The target was a type II toxin-antitoxin system RelE/ParE family toxin from Actinomycetota.

Target sequence: MGRGRGRIAQPLSVTRRVIIRPAAEQDITDAVDWYAGRAPEQIGRFLDELAAAVTRSAESPRLFRTVHREVRRAALRVFPYFVWFVLDDDADLVRVIAVTHYRRDPAVVRSRLEG

Starting nanobody, numbered sequentially along the chain: EVQLVESGGGLVQPGGSLRLSCAASGYTSGPFLEGWYRQAPGKGREFVAAIFRSGQIVYADSVKGRFTISRDNSKNTVYLQMNSLRAEDTAVYYCAALGVLGTFKPYWGQGTQVTVSS

Predicted starting complex, target first:
């Protein structure tokens, strides 16, 4: 009868792996480089918010409805960036495919789905 | 368990040099980003330099040309060579890692004090 207690003690949010695809890694690198020249004091906060958005995406991906095919989008709280991700249910995995400024044409996200 | 331990801080005169080290343990594969931040008394923590998994390096403008970040993969250690030090470089320096072990959780070291004073 010992069911339930182990599930309550450990939230499901710690079970999904995160993969940041190379193009998304480059997106993050470019954003950090931009802030490094203009507002280096913001980079720590930017990375914290990015990590939080990625964590929420991995913990509760279905709270972010699909906005284009299978792609979901999480916004950073203060910074004008989206984290674009896909939920891979079979692998219990979230793949981050892009990190883009609000004004960036979302066509870049579509092109990454084909690759 | 990922752990980051900084060393190499100290007291140095303006124009002098210091080399900071960040020894990492608990990695099975390299993180997306390893970097250095600093925090002066009464101020927020600010970015100094990062080396990315791609090999790309980014510096804050205030340290370009004076500081060099590098990595020794055989020792799993990241370095910050600080030259031409100025009083405004006085701070606690923290190393950080992001994107370790299939997670995007940031890890921070405990910090090492750098004091630049005549």
């Amino acid at each position: 009868m010992g069911r339930g207690r182990g599930r309550i003690a450990q939230p499901l949010s710690v079970t999904r792996r995160v993969i940041i695809r190379p193009a998304a890694e480059q997106d993050i690198t470019d954003a950090v480089d931009w802030y490094a020249g203009r507002a280096p004091e913001q980079i720590g906060r930017f990375l914290d918010e990015l990590a939080a958005a990625v964590t929420r995406s991995a913990e509760s991906p279905r709270l972010f409805r699909t906005v284009h095919r299978e792609v979901r989008r999480a916004a950073l709280r203060v910074f004008p960036y989206f984290v674009w991700f896909v939920l891979d249910d079979d692998a219990d995995l979230v793949r981050v495919i892009a990190v883009t400024h609000y004004r960036r044409d979302p066509a870049v996200v579509r092109s990454r789905l084909e690759g | 368990e990922v752990q980051l331990v900084e060393s190499g801080g100290g007291l140095v005169q303006p124009g002098g040099s210091l080399r900071l080290s960040c020894a990492a343990s608990g990695y099975t594969s390299g993180p997306f980003l390893e970097g250095w931040y600093r925090q002066a008394p009464g101020k927020g923590r600010e970015f100094v330099a990062a080396i990315f998994r791609s090999g790309q390096i980014v510096y804050a403008d205030s340290v370009k040309g004076r500081f060099t970040i590098s990595r020794d993969n055989s020792k799993n250690t990241v370095y910050l060579q600080m030259n031409s030090l100025r009083a405004e470089d006085t701070a606690v320096y923290y190393c950080a890692a992001l994107g370790v072990l299939g997670t995007f959780k940031p890890y921070w070291g405990q910090g090492t004090q750098v004091t630049v004073s005549s």

All structures and binding outcomes described here were computed, and none was measured.

The first mutant combined V58->N, G102->F and F104->M, and its predicted affinity decreased relative to the starting design, the initial reference. In CDR2, N58 kept contact with target V32 but lost D33. In CDR3, F102 retained a backbone hydrogen bond to target V18 and added contacts with R17 and I19, whereas M104 reached target I20 and V54 but no longer L50 or A51. Reduced nonpolar packing at 58 and 104 may have outweighed the gain.

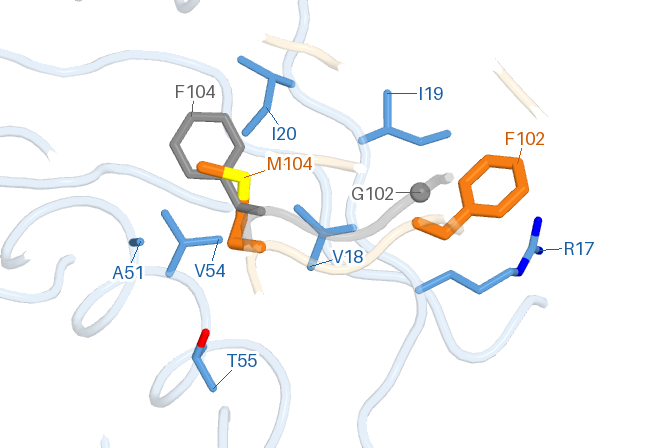
F104->M and G102->F near target R17, V18, I20 and V54, with old side chains in gray, new ones in orange and target residues in blue. Each close-up shows one of several predicted models, with close polar atoms joined by dashes; the text counts only contacts that most of the models share.

V58->P with T103->I was predicted to be deleterious. Like asparagine, proline at 58 touched target V32 but not D33, and neither residue at binder position 103 made a steady contact. Valine may have fitted this helical surface better, although an effect of I103 on the CDR3 loop could not be excluded.

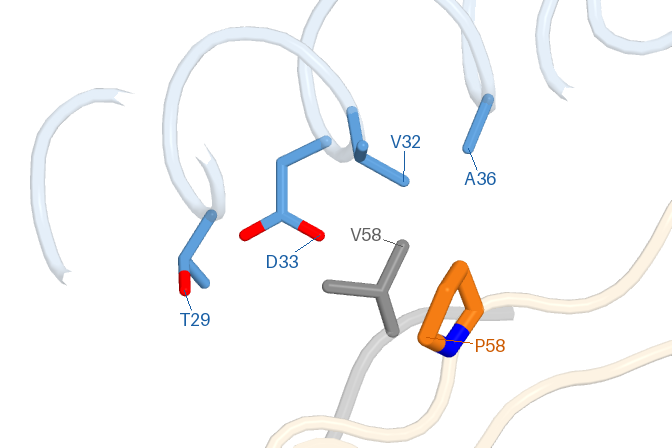
V58->P beside target T29, V32, D33 and A36.

The pairing of L98->N and G102->Y was predicted to be neutral. N98 gave up the leucine's marginal contacts with target L47 and A51, while Y102 lay against target R17 and I19 and preserved the backbone bond to V18. Framework F47 lost its contacts with target V32, A36 and P40, as in the first mutant, so that loss alone seemed a poor explanation for the earlier decline.

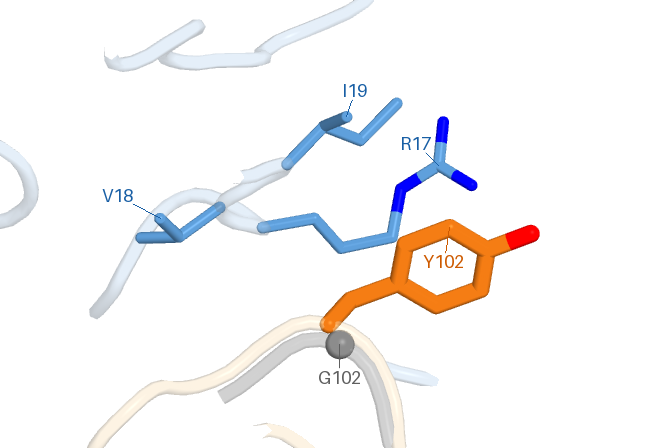
G102->Y alongside target R17, V18 and I19.

With Q56->N and T103->G, predicted affinity increased. The glutamine had hydrogen-bonded to target Q26 and rested against T29; the shorter asparagine bonded to both. Binder F32 gained contact with target I20, and binder F52 exchanged target V32 for E25 and I28. G103 made no steady contact but may have loosened the loop. Their contributions could not be separated, and both substitutions were carried into the new reference.

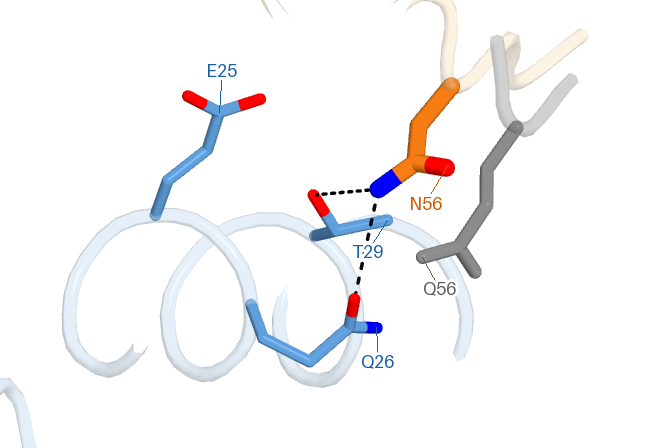
Q56->N with target E25, Q26 and T29.

A mutant carrying R53->F, Y59->L and L98->P scored level with the reference and was not adopted. R53 had formed a salt bridge with target E25 and a hydrogen bond to the I20 backbone, whereas F53 made no steady contact. L59 lost a marginal contact with target A36, and P98 only grazed target L12, A51 and T55. The nanobody bound in a different modelled orientation, which complicated the comparison, but the arginine appeared dispensable.

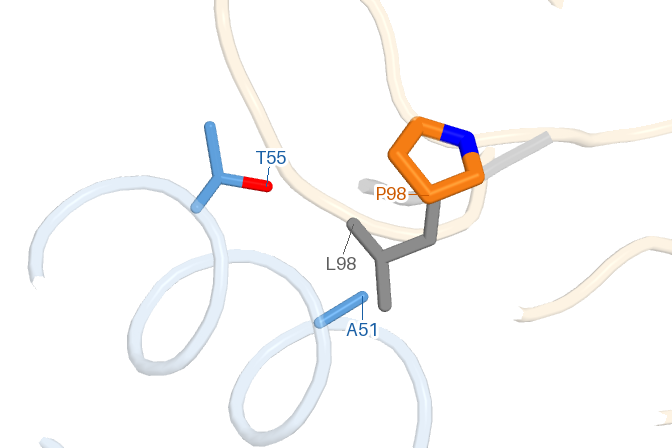
L98->P near target A51 and T55, with the earlier binder superimposed on the new pose.

Together, F32->L, F52->R and S54->N were predicted to be strongly deleterious, and the complex could not be modelled reliably. In the reference, F32 of CDR1 covered target I20, E25 and I28, F52 covered target E25, I28 and T29, and S54 hydrogen-bonded to target E25. Removing both rings probably dismantled a shared nonpolar patch, although the serine's bonds were put at risk as well.

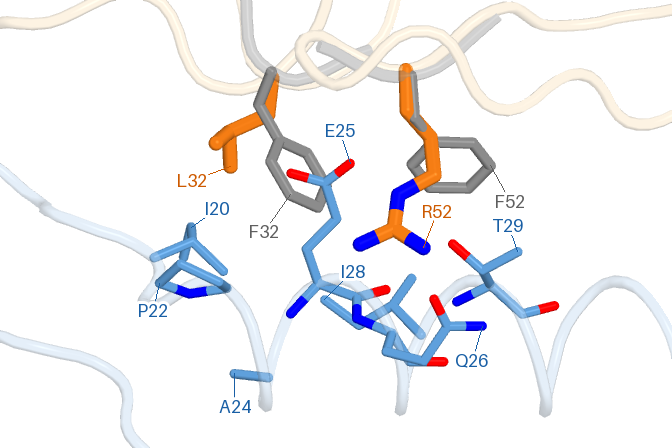
F52->R and F32->L superimposed on the reference pose, near target I20, E25, I28 and T29.

Predicted affinity was essentially unchanged by F32->Y, G102->S and F104->L. Y32 preserved the phenylalanine's contacts, while S102 lost the backbone bond to target V18. L104 gave up target L50 but kept I20, A51 and V54, and its backbone formed a hydrogen bond to T55. An aromatic ring thus seemed unnecessary at 104, though gains and losses may have cancelled.

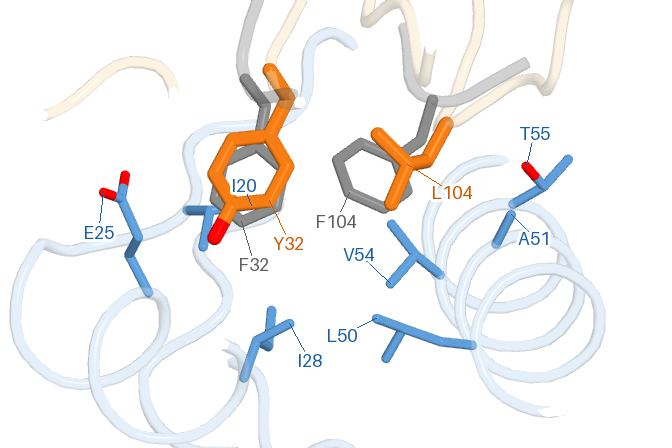
F104->L and F32->Y among target I20, E25, I28, A51, V54 and T55.

The F32->R and F52->Q mutant scored far below the reference and yielded no trustworthy binding orientation. Both phenylalanines had rested on target I28 and its neighbours. Flexible polar side chains are costly to bury against such a surface, and since binder S54 was untouched here, the result strengthened the case that at least one ring was needed.

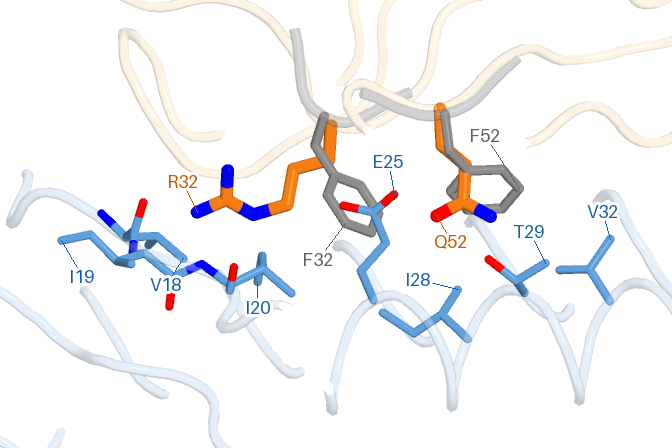
F32->R and F52->Q superimposed on the reference pose, near target I20, E25, I28 and T29.

Introducing S54->D, V58->E and Y59->R sharply decreased predicted affinity, leaving the binding mode uncertain. S54 had bonded to target E25, V58 had touched target V32 and D33, and Y59 had only brushed target A36. The substitutions would have placed carboxylates beside two acidic target residues, making charge repulsion a plausible cause.

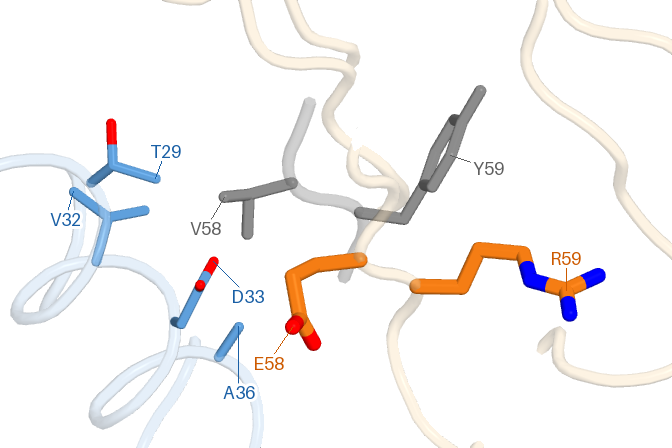
V58->E and Y59->R near target T29, V32, D33 and A36.

F32->Y combined with G102->W was predicted to be highly deleterious. The nanobody moved on the target, Y32 lost target I28, and W102 kept only a glancing contact with target V18 in place of the backbone bond. Because Y32 and Y102 had each appeared in a neutral mutant, the still bulkier tryptophan was the likelier cause.

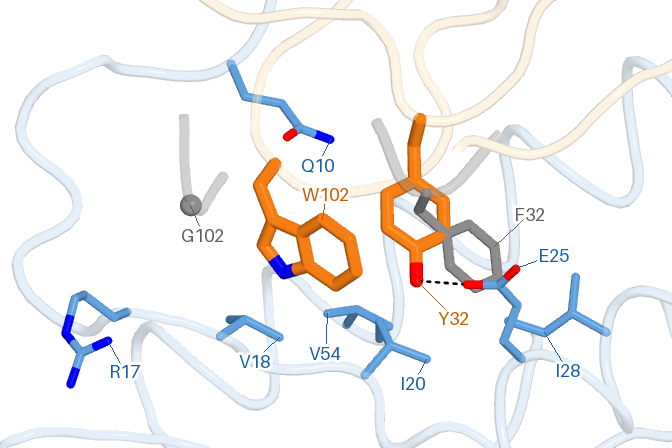
F32->Y and G102->W with target R17, V18, I20, E25 and I28.

Predicted affinity decreased with F52->N and Y59->V. N52 hydrogen-bonded to target T29 but gave up the ring's packing against E25 and I28, while V59 remained as peripheral as the tyrosine. Binder F32 also lost target I20, and binder S54 lost its bonds to target E25. The ring at 52 therefore appeared to support neighbouring contacts as well as its own.

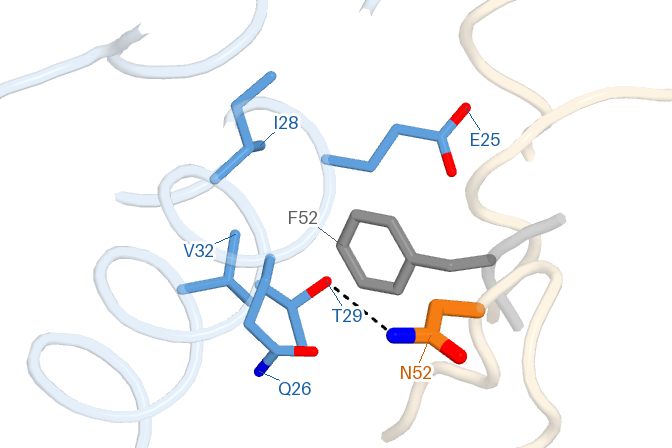
F52->N facing target E25, Q26, I28 and T29.

The combination of F52->K, N56->L and Y59->F scored well below the reference, with no dependable model of the complex. Lysine removed the ring from target I28, and leucine could not reproduce the asparagine's hydrogen bonds to target Q26 and T29. Either loss seemed more consequential than the conservative change at the marginal binder position 59.

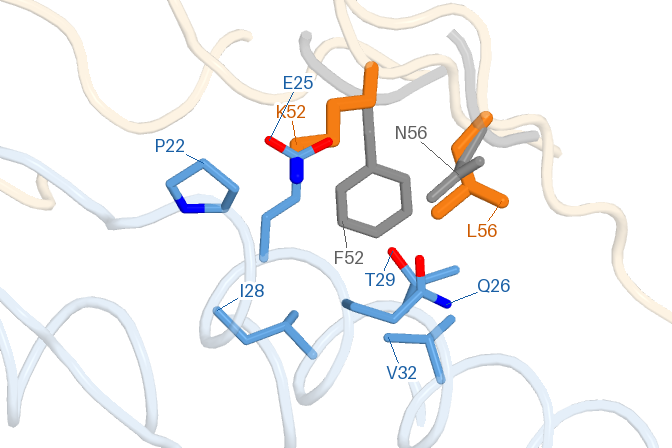
F52->K and N56->L superimposed on the reference pose, near target E25, Q26, I28 and T29.

When F32->Y was paired with R53->P, predicted affinity decreased markedly. P53 touched target E25 but replaced neither the salt bridge nor the bond to the I20 backbone. Y32 lost all steady contact, and binder G102 lost its bond to target V18. Since a mutant lacking the arginine had been neutral, distortion of CDR2 by proline was a more plausible explanation than the missing charge.

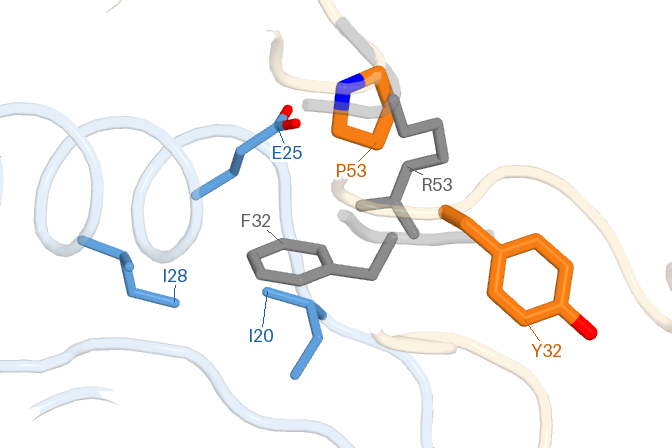
F32->Y and R53->P near target I20, E25 and I28.

L33->F, Y59->F and F104->V were jointly predicted to be deleterious. F33 touched target L47 as the leucine had, and F59 stayed marginal. V104 retained target A51 and V54 and made a backbone bond to T55, but lost I20 and L50, while binder G102 lost its bond to target V18. Valine may have been too short to fill this nonpolar site.

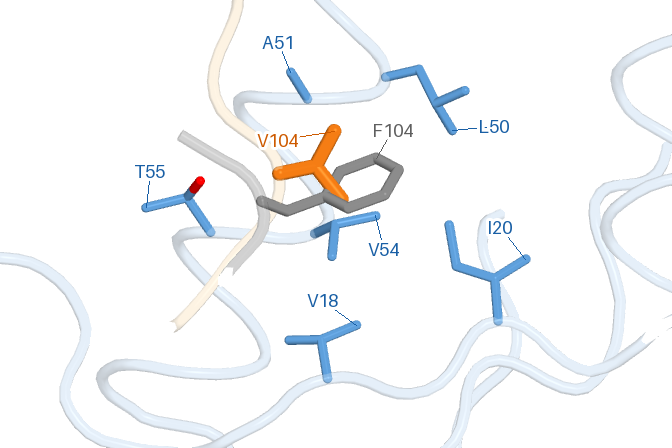
F104->V among target I20, L50, A51, V54 and T55.

The mutant with R53->S, V100->T and F104->L scored above the reference. S53 replaced the salt bridge to target E25 with a hydrogen bond. V100 had made no steady contact, but T100 lay against target V18 and bonded to it backbone to backbone, while binder G102 switched its backbone bond from target V18 to R16. L104 gave up target I20 and L50, kept A51 and V54, and bonded through its backbone to T55. Binder L101 also reached target T15, and binder K105 formed a salt bridge with target E59. This rearrangement of CDR3 along the target strand probably underlay the gain, although no substitution was isolated. All three entered the new reference.

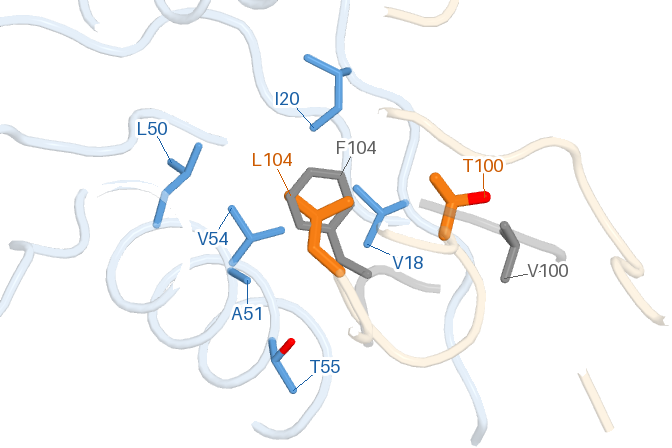
F104->L and V100->T with target V18, I20, A51, V54 and T55.

Adding S53->T and G103->A decreased predicted affinity. T53 lost the serine's hydrogen bond to target E25. G103 had lightly touched target R16, V18, T55 and A58, whereas A103 settled against T55, and binder T100 and L101 lost their contacts with target V18 and T15. Even a methyl group at 103 may have displaced the loop in this arrangement.

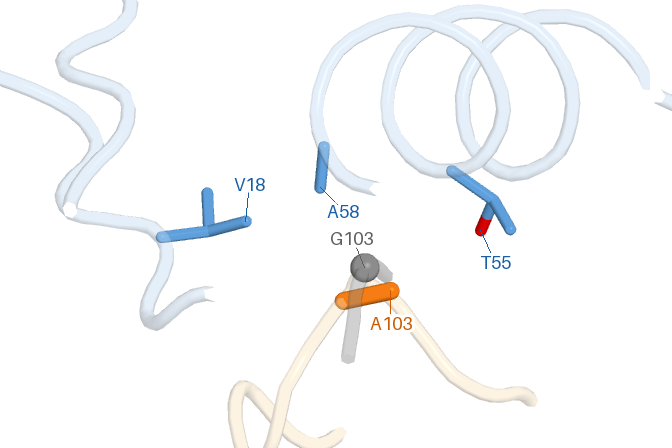
G103->A near target V18, T55 and A58.

F52->Y with L104->M was predicted to be severely deleterious. Y52 kept the phenylalanine's contacts, and M104 kept the leucine's while adding target I20. Elsewhere, binder L101 moved from target T15 to R17, the backbone bond to target R16 passed from binder G102 to G103, and the salt bridge from binder K105 to target E59 disappeared. The slipped loop may have contributed, but the contacts did not readily explain so large a decline.

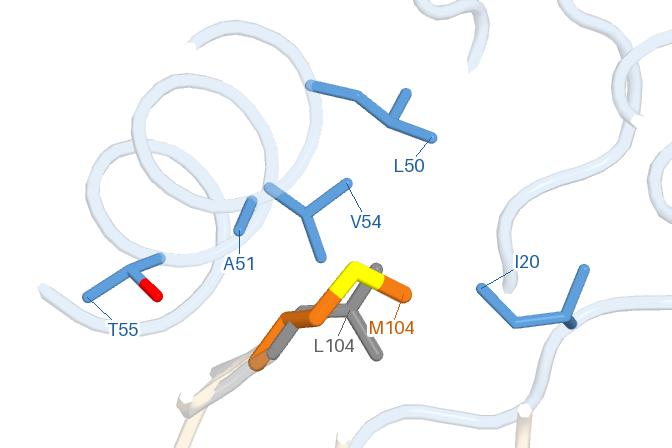
L104->M among target I20, L50, A51, V54 and T55.

The substitutions F32->H and L104->T produced a large decrease in predicted affinity. H32 left target E25 and I28, lying instead against I19 and I20 and bonding to the V18 backbone. T104 kept the backbone bond to target T55 but lost A51 and V54, and binder T100 and L101 lost their hold on target V18 and T15. More polar residues probably weakened both nonpolar anchors.

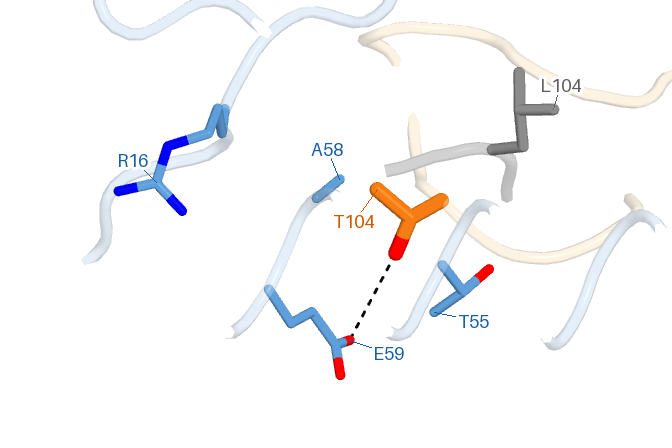
L104->T near target R16, T55, A58 and E59, with the earlier binder superimposed on the new pose.

The best design therefore carried R53->S, Q56->N, V100->T, T103->G and F104->L. It scored far above the starting nanobody, and its interface was predicted with confidence.

Final sequence: EVQLVESGGGLVQPGGSLRLSCAASGYTSGPFLEGWYRQAPGKGREFVAAIFSSGNIVYADSVKGRFTISRDNSKNTVYLQMNSLRAEDTAVYYCAALGTLGGLKPYWGQGTQVTVSS

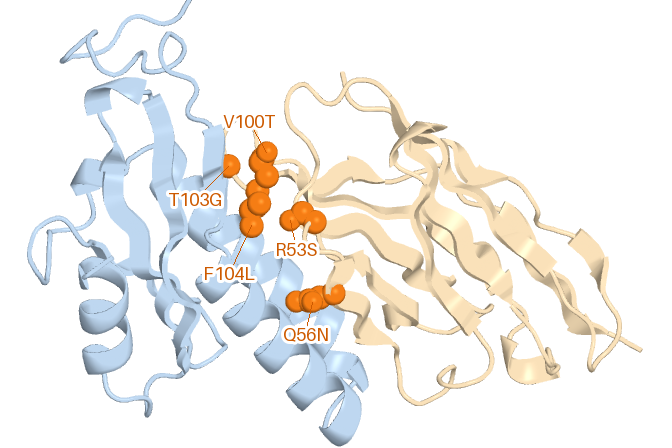
The final complex, with the target in pale blue, the binder in pale orange and side chains that differ from the start as orange spheres.

Overall, the predictions favored two nonpolar anchors surrounded by well-placed hydrogen bonds. One anchor comprised binder F32 and F52, over target I20, E25, I28 and T29; every mutant with a non-aromatic residue at either position scored lower, and tyrosine brought no evident advantage. The other was binder position 104, against target A51 and V54, where leucine or phenylalanine was favored and methionine, valine and threonine appeared only in lower-scoring mutants. In CDR2, small neutral polar residues suited the target helix, with binder S53 and S54 bonding to target E25 and binder N56 to target Q26 and T29, while valine was preferred at binder position 58. In CDR3, the favored arrangement paired the backbones of binder T100 and G102 with target V18 and R16, kept glycine at 103, and brought binder K105 to target E59. With the caveat that substitutions were always tested in groups, the predictions argued against acidic residues facing target E25 and D33, proline at binder position 53 or 58, tryptophan at 102, and polar replacements at either anchor.